The target is a metal-sulfur cluster biosynthetic enzyme from Leptospira, or possibly one domain of it, and the binder is a 124-residue nanobody.

Target sequence: MDLFNPKERQIYEELKHVIEPKIKMSVIDLGLVYNIKVEKYSAKIEITLPSLASPFGEYLQEEIRNRILLISGIKIVQTQVVWFPRWNFDLMAGENSKNKLGIYY

Starting nanobody: QVQLVESGGGLVQAGGSLRLSCAASRRGERVFAIAWFRQAPGKEREFVAKINLLDDGTTYGDSVKGRFTISRDNAEYLVYLQMDSLKPEDTAVYYCAAKVTLYPSTDPELYDYWGQGTQVTVSS

The two are predicted to dock like this:
């Protein structure tokens, strides 16, 4: 059994470069990406936002879509904003994000 | 559905080693991380180690860093916890847990599936 599709690994690596504009850390490092699923030539990406009032939802979804469409073999990209479980920086952000914020603040 | 079965626990002398195994099986759900937690009597569950199954990134609790190593074998659907230089303070029930969401966490409440646990006892 293959636990991961190679495209999903590639998407994960690309999403490390998608930066949340207010916090200035990647969506992966912040724990904002909840799911990645590839079926055939279609990719579905579930993300959340730091708050319901965030103005960057459309920007982040477009940035994700544009990067993932460049991956060979991907022809359709669907992004979806989800709100459950509620995002929490202390519980869900990666150690890199916490270390960077601790160093600079 | 994800099913997790721990094995490898037992009684060991201080300074010794044990290797725990977590056998993972799944139907239809994608697992993004496997972690080990432990619980001593009268205490809260404590994060021990986790492995991200997308990039093999690992994280360790402060009390075990340098002594414990988490790894995996995808061909056997196994995740291991190698425990070296064991101390009496490591005595606990060790649990394997799985996350089906991508974001990292050391919080047990954010893990979706749990094994039944395996006892590790370290004698003086």

Numbering is sequential along each chain, not by an antibody scheme. The target's site includes an N-terminal loop (M1, L3, F4), a helix (E8, R9, Y12), a strand (Y34 to K37) and a largely nonpolar patch (P85, L91, M92). The nanobody's CDR1 starts against E8 and N35, CDR2 against F4 and the helix, and CDR3 against the strand and the patch.

All structures and binding effects here are computed, and none has been tested by experiment. Each variant is built on and compared with the baseline, the best design so far.

## Variant 1: F32N

F32 in CDR1 rests against the target's N35. Its swap to asparagine is flagged as a possible affinity loss. Modeling yields no reliable complex, so the new contacts are unknown, but a small polar side chain may be unable to fill the ring's place.

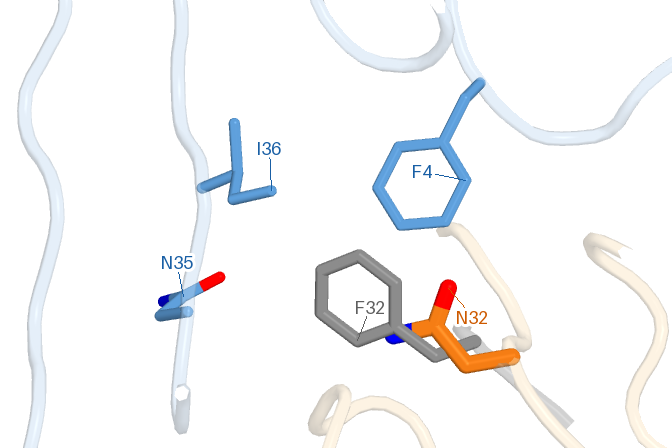
F32N near target F4, N35 and I36, with the old side chain gray, the new one orange and target residues blue. Dashes in these pictures mark polar contacts in a single prediction; the text counts only contacts that most of the models share.

## Variant 2: T101G

T101 in CDR3 only grazes the target's Y34. With glycine there, predicted binding is far stronger, and this variant becomes the baseline.

G101 also makes little contact. Elsewhere, binder L53 reaches target L3 and binder L54 settles against target R9, while a few contacts lapse, including the hydrogen bond from binder D55 to target Y12. Contacts alone do not explain the gain; glycine may let CDR3 adopt a better-fitting backbone shape.

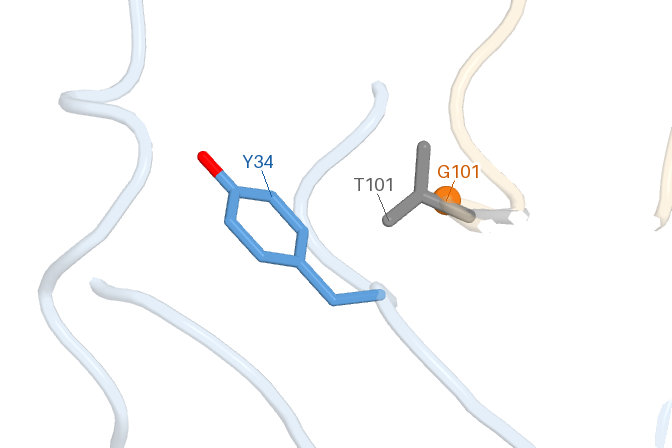
T101G beside target Y34.

## Variant 3: R30Y

In the baseline, R30 of CDR1 lies against target F4, forms a salt bridge with E8, and hydrogen-bonds to N35 and the I36 backbone. The computed verdict on tyrosine here is a large loss. Y30 touches target F4 and N5 but makes none of those polar bonds, which probably depend on arginine's reach and charge. Binder F32 also loses its hold on F4 and N35.

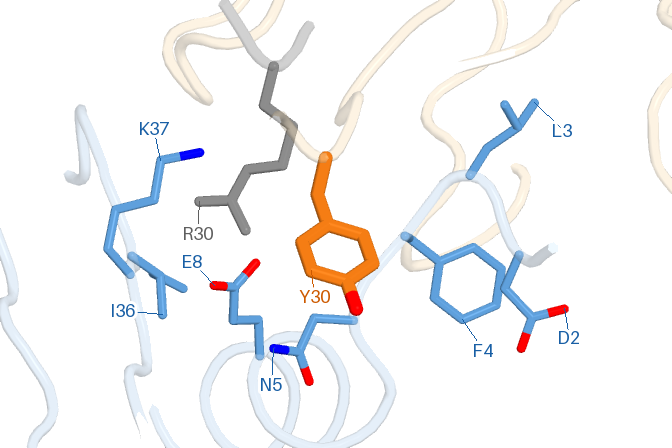
R30Y among target F4, N5, E8 and I36.

## Variant 4: R30H, Y103I, P104E

R30H replaces the same arginine. In CDR3, Y103 covers target G31, Y34, P85 and M92, and P104 touches M92 and G94. Together, the three swaps reduce predicted affinity.

H30 hydrogen-bonds to E8 without a salt bridge, I103 keeps only Y34 and P85, and E104 scarcely reaches the target. All three positions lose contacts, so no single swap can be blamed.

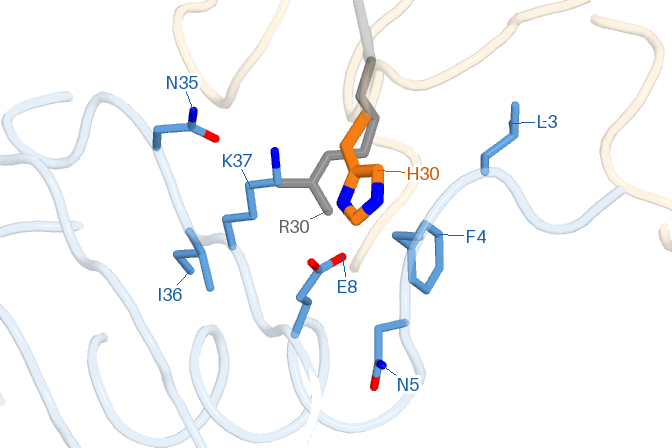
R30H near target F4, E8, N35 and I36.

## Variant 5: R30M

Methionine is long and flexible like R30, the partner of target E8, but uncharged. The swap is flagged as a likely large loss of affinity. The nanobody shifts on the target, and M30 lies against E8, Y12 and I36, with a backbone hydrogen bond to I36. The salt bridge is gone, suggesting that length cannot replace charge here.

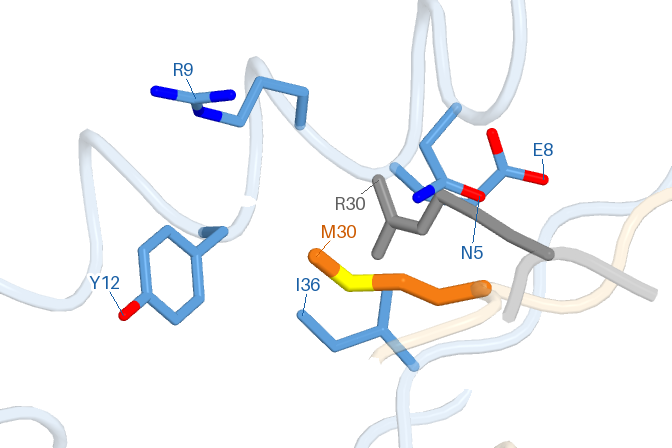
R30M near target E8, Y12 and I36, with the old binder laid onto the new pose.

## Variant 6: G101P, L102M, L110V

All three swaps are in CDR3. G101 skims target Y34; L102 nestles among Y12, V33, Y34 and I36 and pairs with the Y34 backbone; L110 touches M92. Predicted binding falls far below the baseline.

M102 keeps the backbone bond but trades Y12 and V33 for F4 and N35, and V110 touches L91 in place of M92. Both the altered packing and proline's rigidity could contribute.

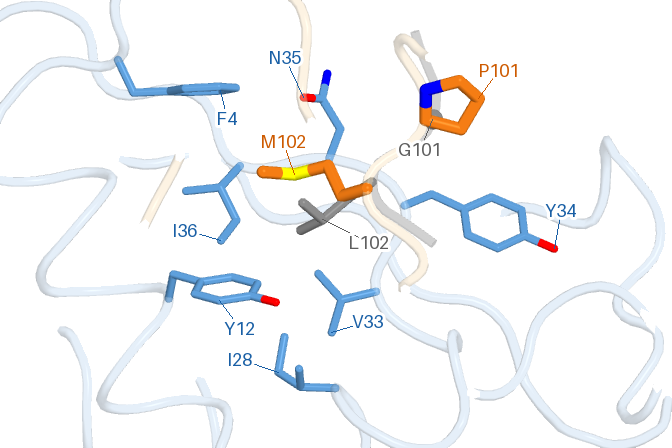
L102M and G101P near target Y12, V33, Y34 and I36.

## Variant 7: L54V

L54 in CDR2 contacts target F4, R9 and Y12, and its backbone hydrogen-bonds to R9. The computed verdict on valine is neutral, so the baseline stands. V54 keeps all of these contacts, so a smaller hydrophobic side chain appears sufficient, although some packing elsewhere rearranges.

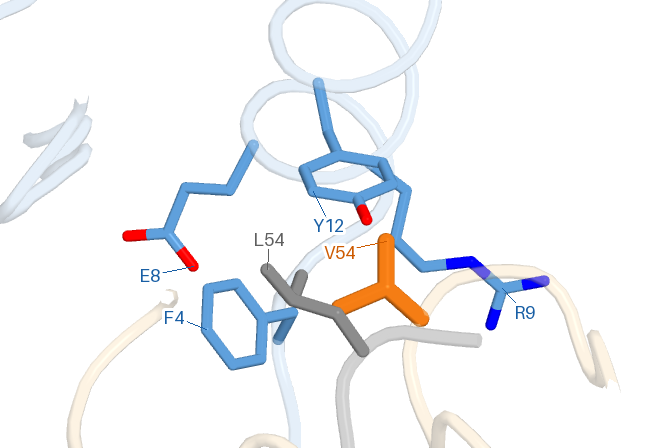
L54V against target F4, R9 and Y12.

## Variant 8: L102V, Y103L, D107I

Binder L102 and Y103 flank target Y34, and binder D107 touches target L91. Swapping all three sharply reduces predicted affinity. No dependable binding arrangement emerges. Shrinking two adjacent, well-packed side chains is a plausible cause, but D107I may also contribute.

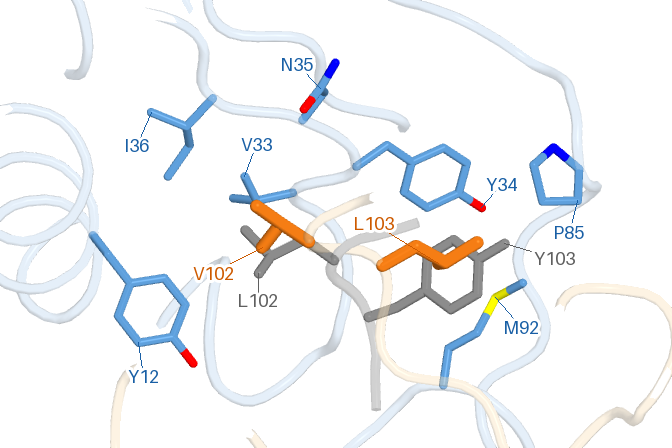
L102V and Y103L near target Y12, Y34, P85 and M92.

## Variant 9: L54T, Y103H, P104A

L54 lies along the target's helix, while Y103 and P104 both meet target M92. The combination is flagged as a likely large affinity loss. Again, the binder cannot be placed with confidence. Each swap removes nonpolar surface, which may weaken CDR2 and CDR3 packing at once.

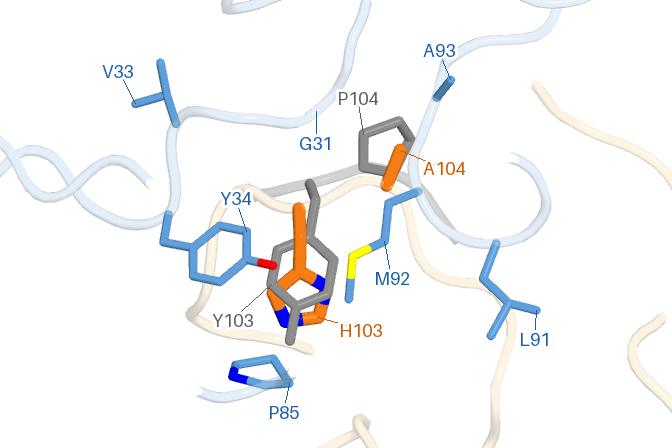
Y103H and P104A near target Y34, P85 and M92.

## Variant 10: F32W

The baseline's F32 rests on target F4 and N35. With tryptophan, predicted binding is weaker. W32 keeps both contacts, reaches I36 and hydrogen-bonds to N35, while binder L53 loses target L3. These contacts do not account for the decline, though the larger ring may be an awkward fit.

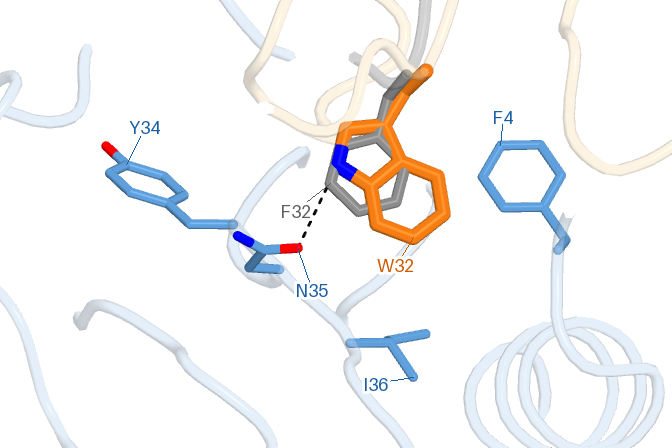
F32W beside target F4, N35 and I36.

## Variant 11: F32Y, N52R, D55V

F32 meets target F4 and N35. In CDR2, N52 hydrogen-bonds to target Y12, and D55 lies against that ring. The computed verdict is a gain, and all three swaps enter the baseline.

Y32 retains its packing and adds hydrogen bonds to N35 and the I36 backbone. R52 still bonds to Y12, and V55 offers the ring a nonpolar neighbor in place of an acid. The tyrosine hydroxyl and the valine are both plausible contributors, but no swap is tested alone.

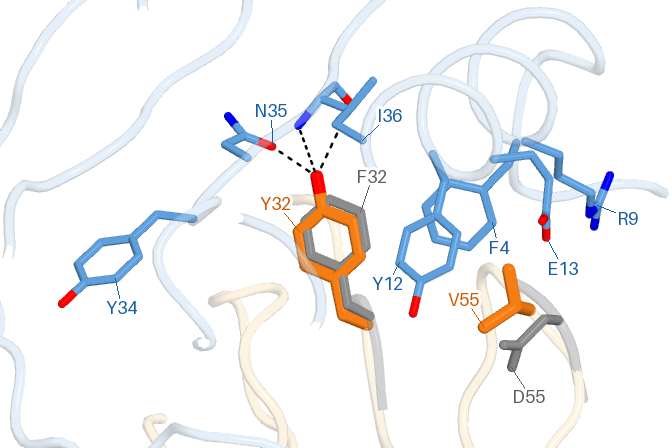
F32Y and D55V near target F4, Y12, N35 and I36.

## Variant 12: Y103P

Y103 spans target G31, Y34, P85 and M92. Proline in its place greatly reduces predicted affinity. P103 no longer reaches P85, and neighboring P104 loses M92. The broad aromatic ring probably matters for covering this patch, and a second consecutive proline may also distort the loop.

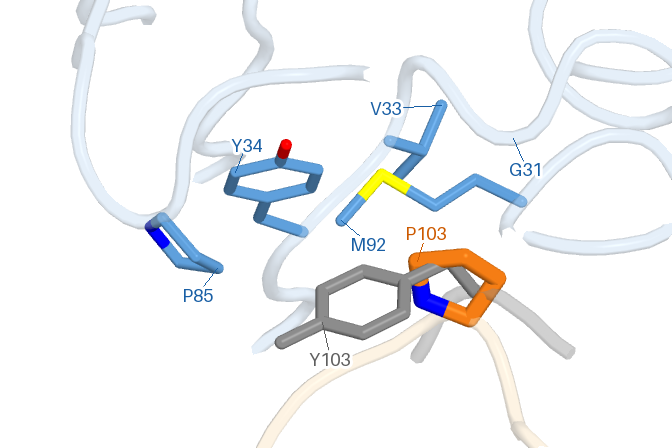
Y103P among target G31, Y34, P85 and M92.

## Variant 13: L54M

L54 now touches target F4, E8, R9 and Y12. Methionine is flagged as probably leaving affinity unchanged, and leucine stays. M54 keeps F4, E8 and Y12 but loses both the packing and the backbone bond with R9. The remaining contacts appear to be enough.

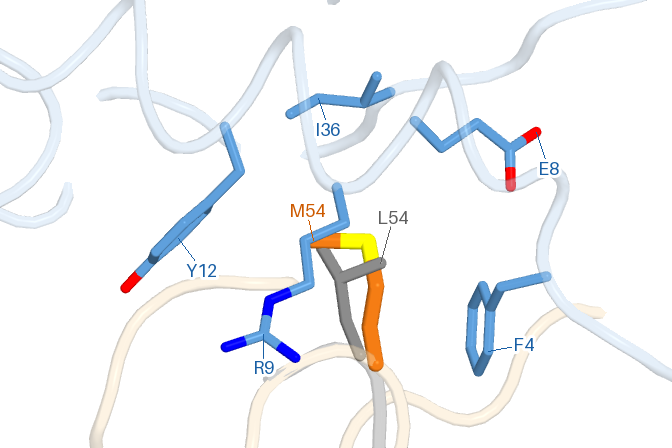
L54M near target F4, E8, R9 and Y12.

## Variant 14: G101P

G101, which only brushes target Y34, is swapped on its own. Predicted binding is far weaker than for the baseline. P101 reaches target P85, while binder L110 loses that contact. With glycine favored over both threonine and proline, this position probably needs backbone freedom or minimal bulk.

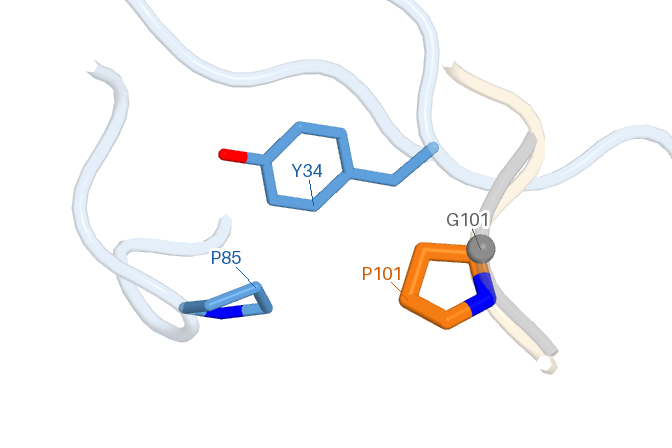
G101P near target Y34 and P85.

## Variant 15: G57S

G57 in CDR2 has no persistent contact with the target. The computed verdict on serine is a gain, and the swap joins the baseline. S57 makes no lasting contact either, and binder R52 loses its hydrogen bond to target Y12. The contacts leave this result unexplained; serine may steady the loop.

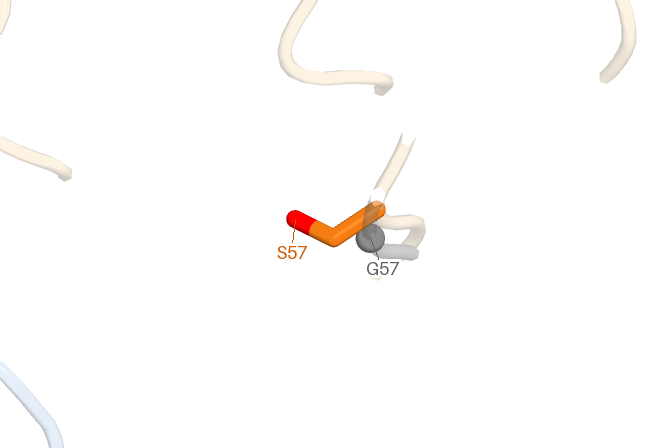
G57S, with no target residue close enough to be drawn.

## Variant 16: L54M

L54, still against target F4, E8, R9 and Y12, is swapped to methionine in the new baseline. The substitution is neutral for predicted affinity and is not kept. M54 again loses its packing against R9 but this time retains the backbone bond. Similar outcomes with and without that bond suggest it is not decisive.

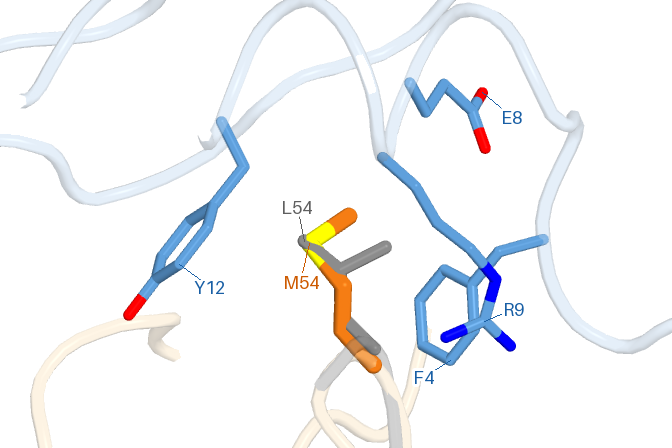
L54M beside target F4, E8, R9 and Y12.

## Variant 17: R30L, V31S, D107I

R30 engages target F4, E8 and I36, its CDR1 neighbor V31 grazes F4, and D107 touches L91. The set is flagged as a likely large affinity loss.

L30 touches only target L3, while S31 and I107 contact much what their predecessors did. Binder S105 loses its hydrogen bond to the L91 backbone. Losing the E8 salt bridge fits the other position 30 results, though it is not isolated here.

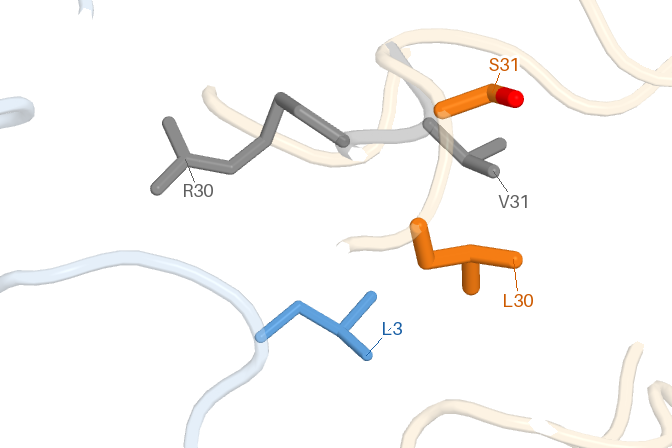
R30L and V31S near target L3, with the old binder laid onto the new pose.

## Variant 18: V31N, L54I, S105K

V31 skims target F4, L54 lies on the helix, and S105 in CDR3 hydrogen-bonds to the target's L91 backbone. Predicted binding drops far below the baseline, and no credible complex is found. Since position 54 tolerates valine and methionine, the other two swaps are likelier causes, but their effects cannot be separated.

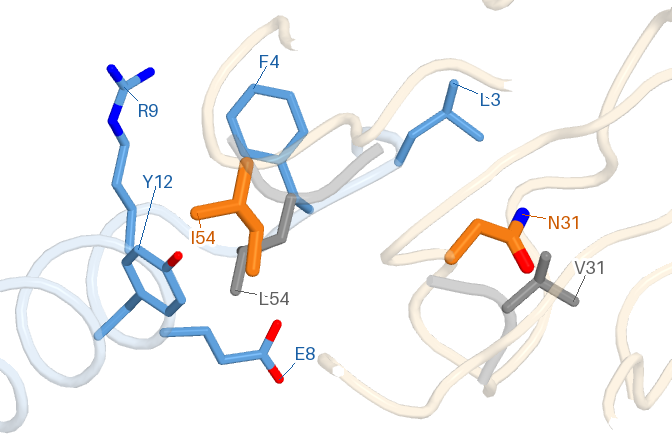
L54I and V31N near target F4, E8, R9 and Y12.

## Final design

The best design is variant 15, carrying F32Y, N52R, D55V, G57S and T101G. It is predicted to bind far better than the starting nanobody, and its interface is modeled with confidence.

Final sequence: QVQLVESGGGLVQAGGSLRLSCAASRRGERVYAIAWFRQAPGKEREFVAKIRLLVDSTTYGDSVKGRFTISRDNAEYLVYLQMDSLKPEDTAVYYCAAKVGLYPSTDPELYDYWGQGTQVTVSS

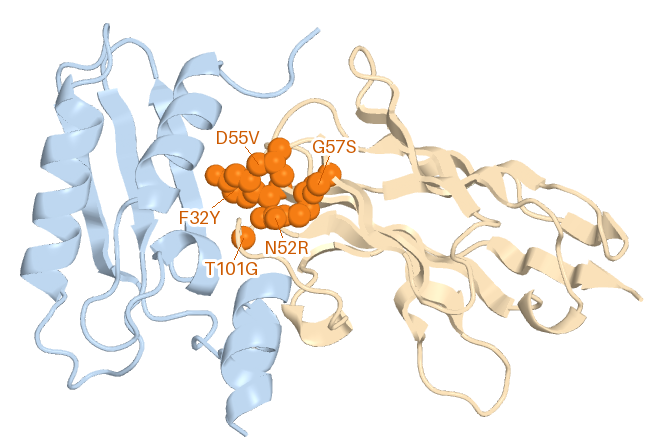
The final complex, with the target pale blue, the binder pale orange and side chains that differ from the start as orange spheres.

## What the target favors

In CDR1, the predictions favor arginine at position 30, pairing with target E8 and the I36 backbone; every variant that replaces it fares worse. Position 32 suits a single aromatic ring against target F4 and N35. Tyrosine adds hydrogen bonds there as part of a favorable combination, whereas asparagine and tryptophan are disfavored.

In CDR2, the predictions support hydrophobic side chains facing target F4 and Y12, with leucine, valine and methionine about equal at position 54. Serine is preferred over glycine at 57, away from the interface.

In CDR3, they favor glycine at 101 and tyrosine at 103, covering target Y34, P85 and M92. L102 packs among target Y12, V33, Y34 and I36, and P104, S105, D107 and L110 meet the patch around target L91 and M92. These five are changed only in unfavorable combinations, so the case for keeping each is less direct. The clearest things to avoid are removing the charge at 30 and placing proline at 101 or 103.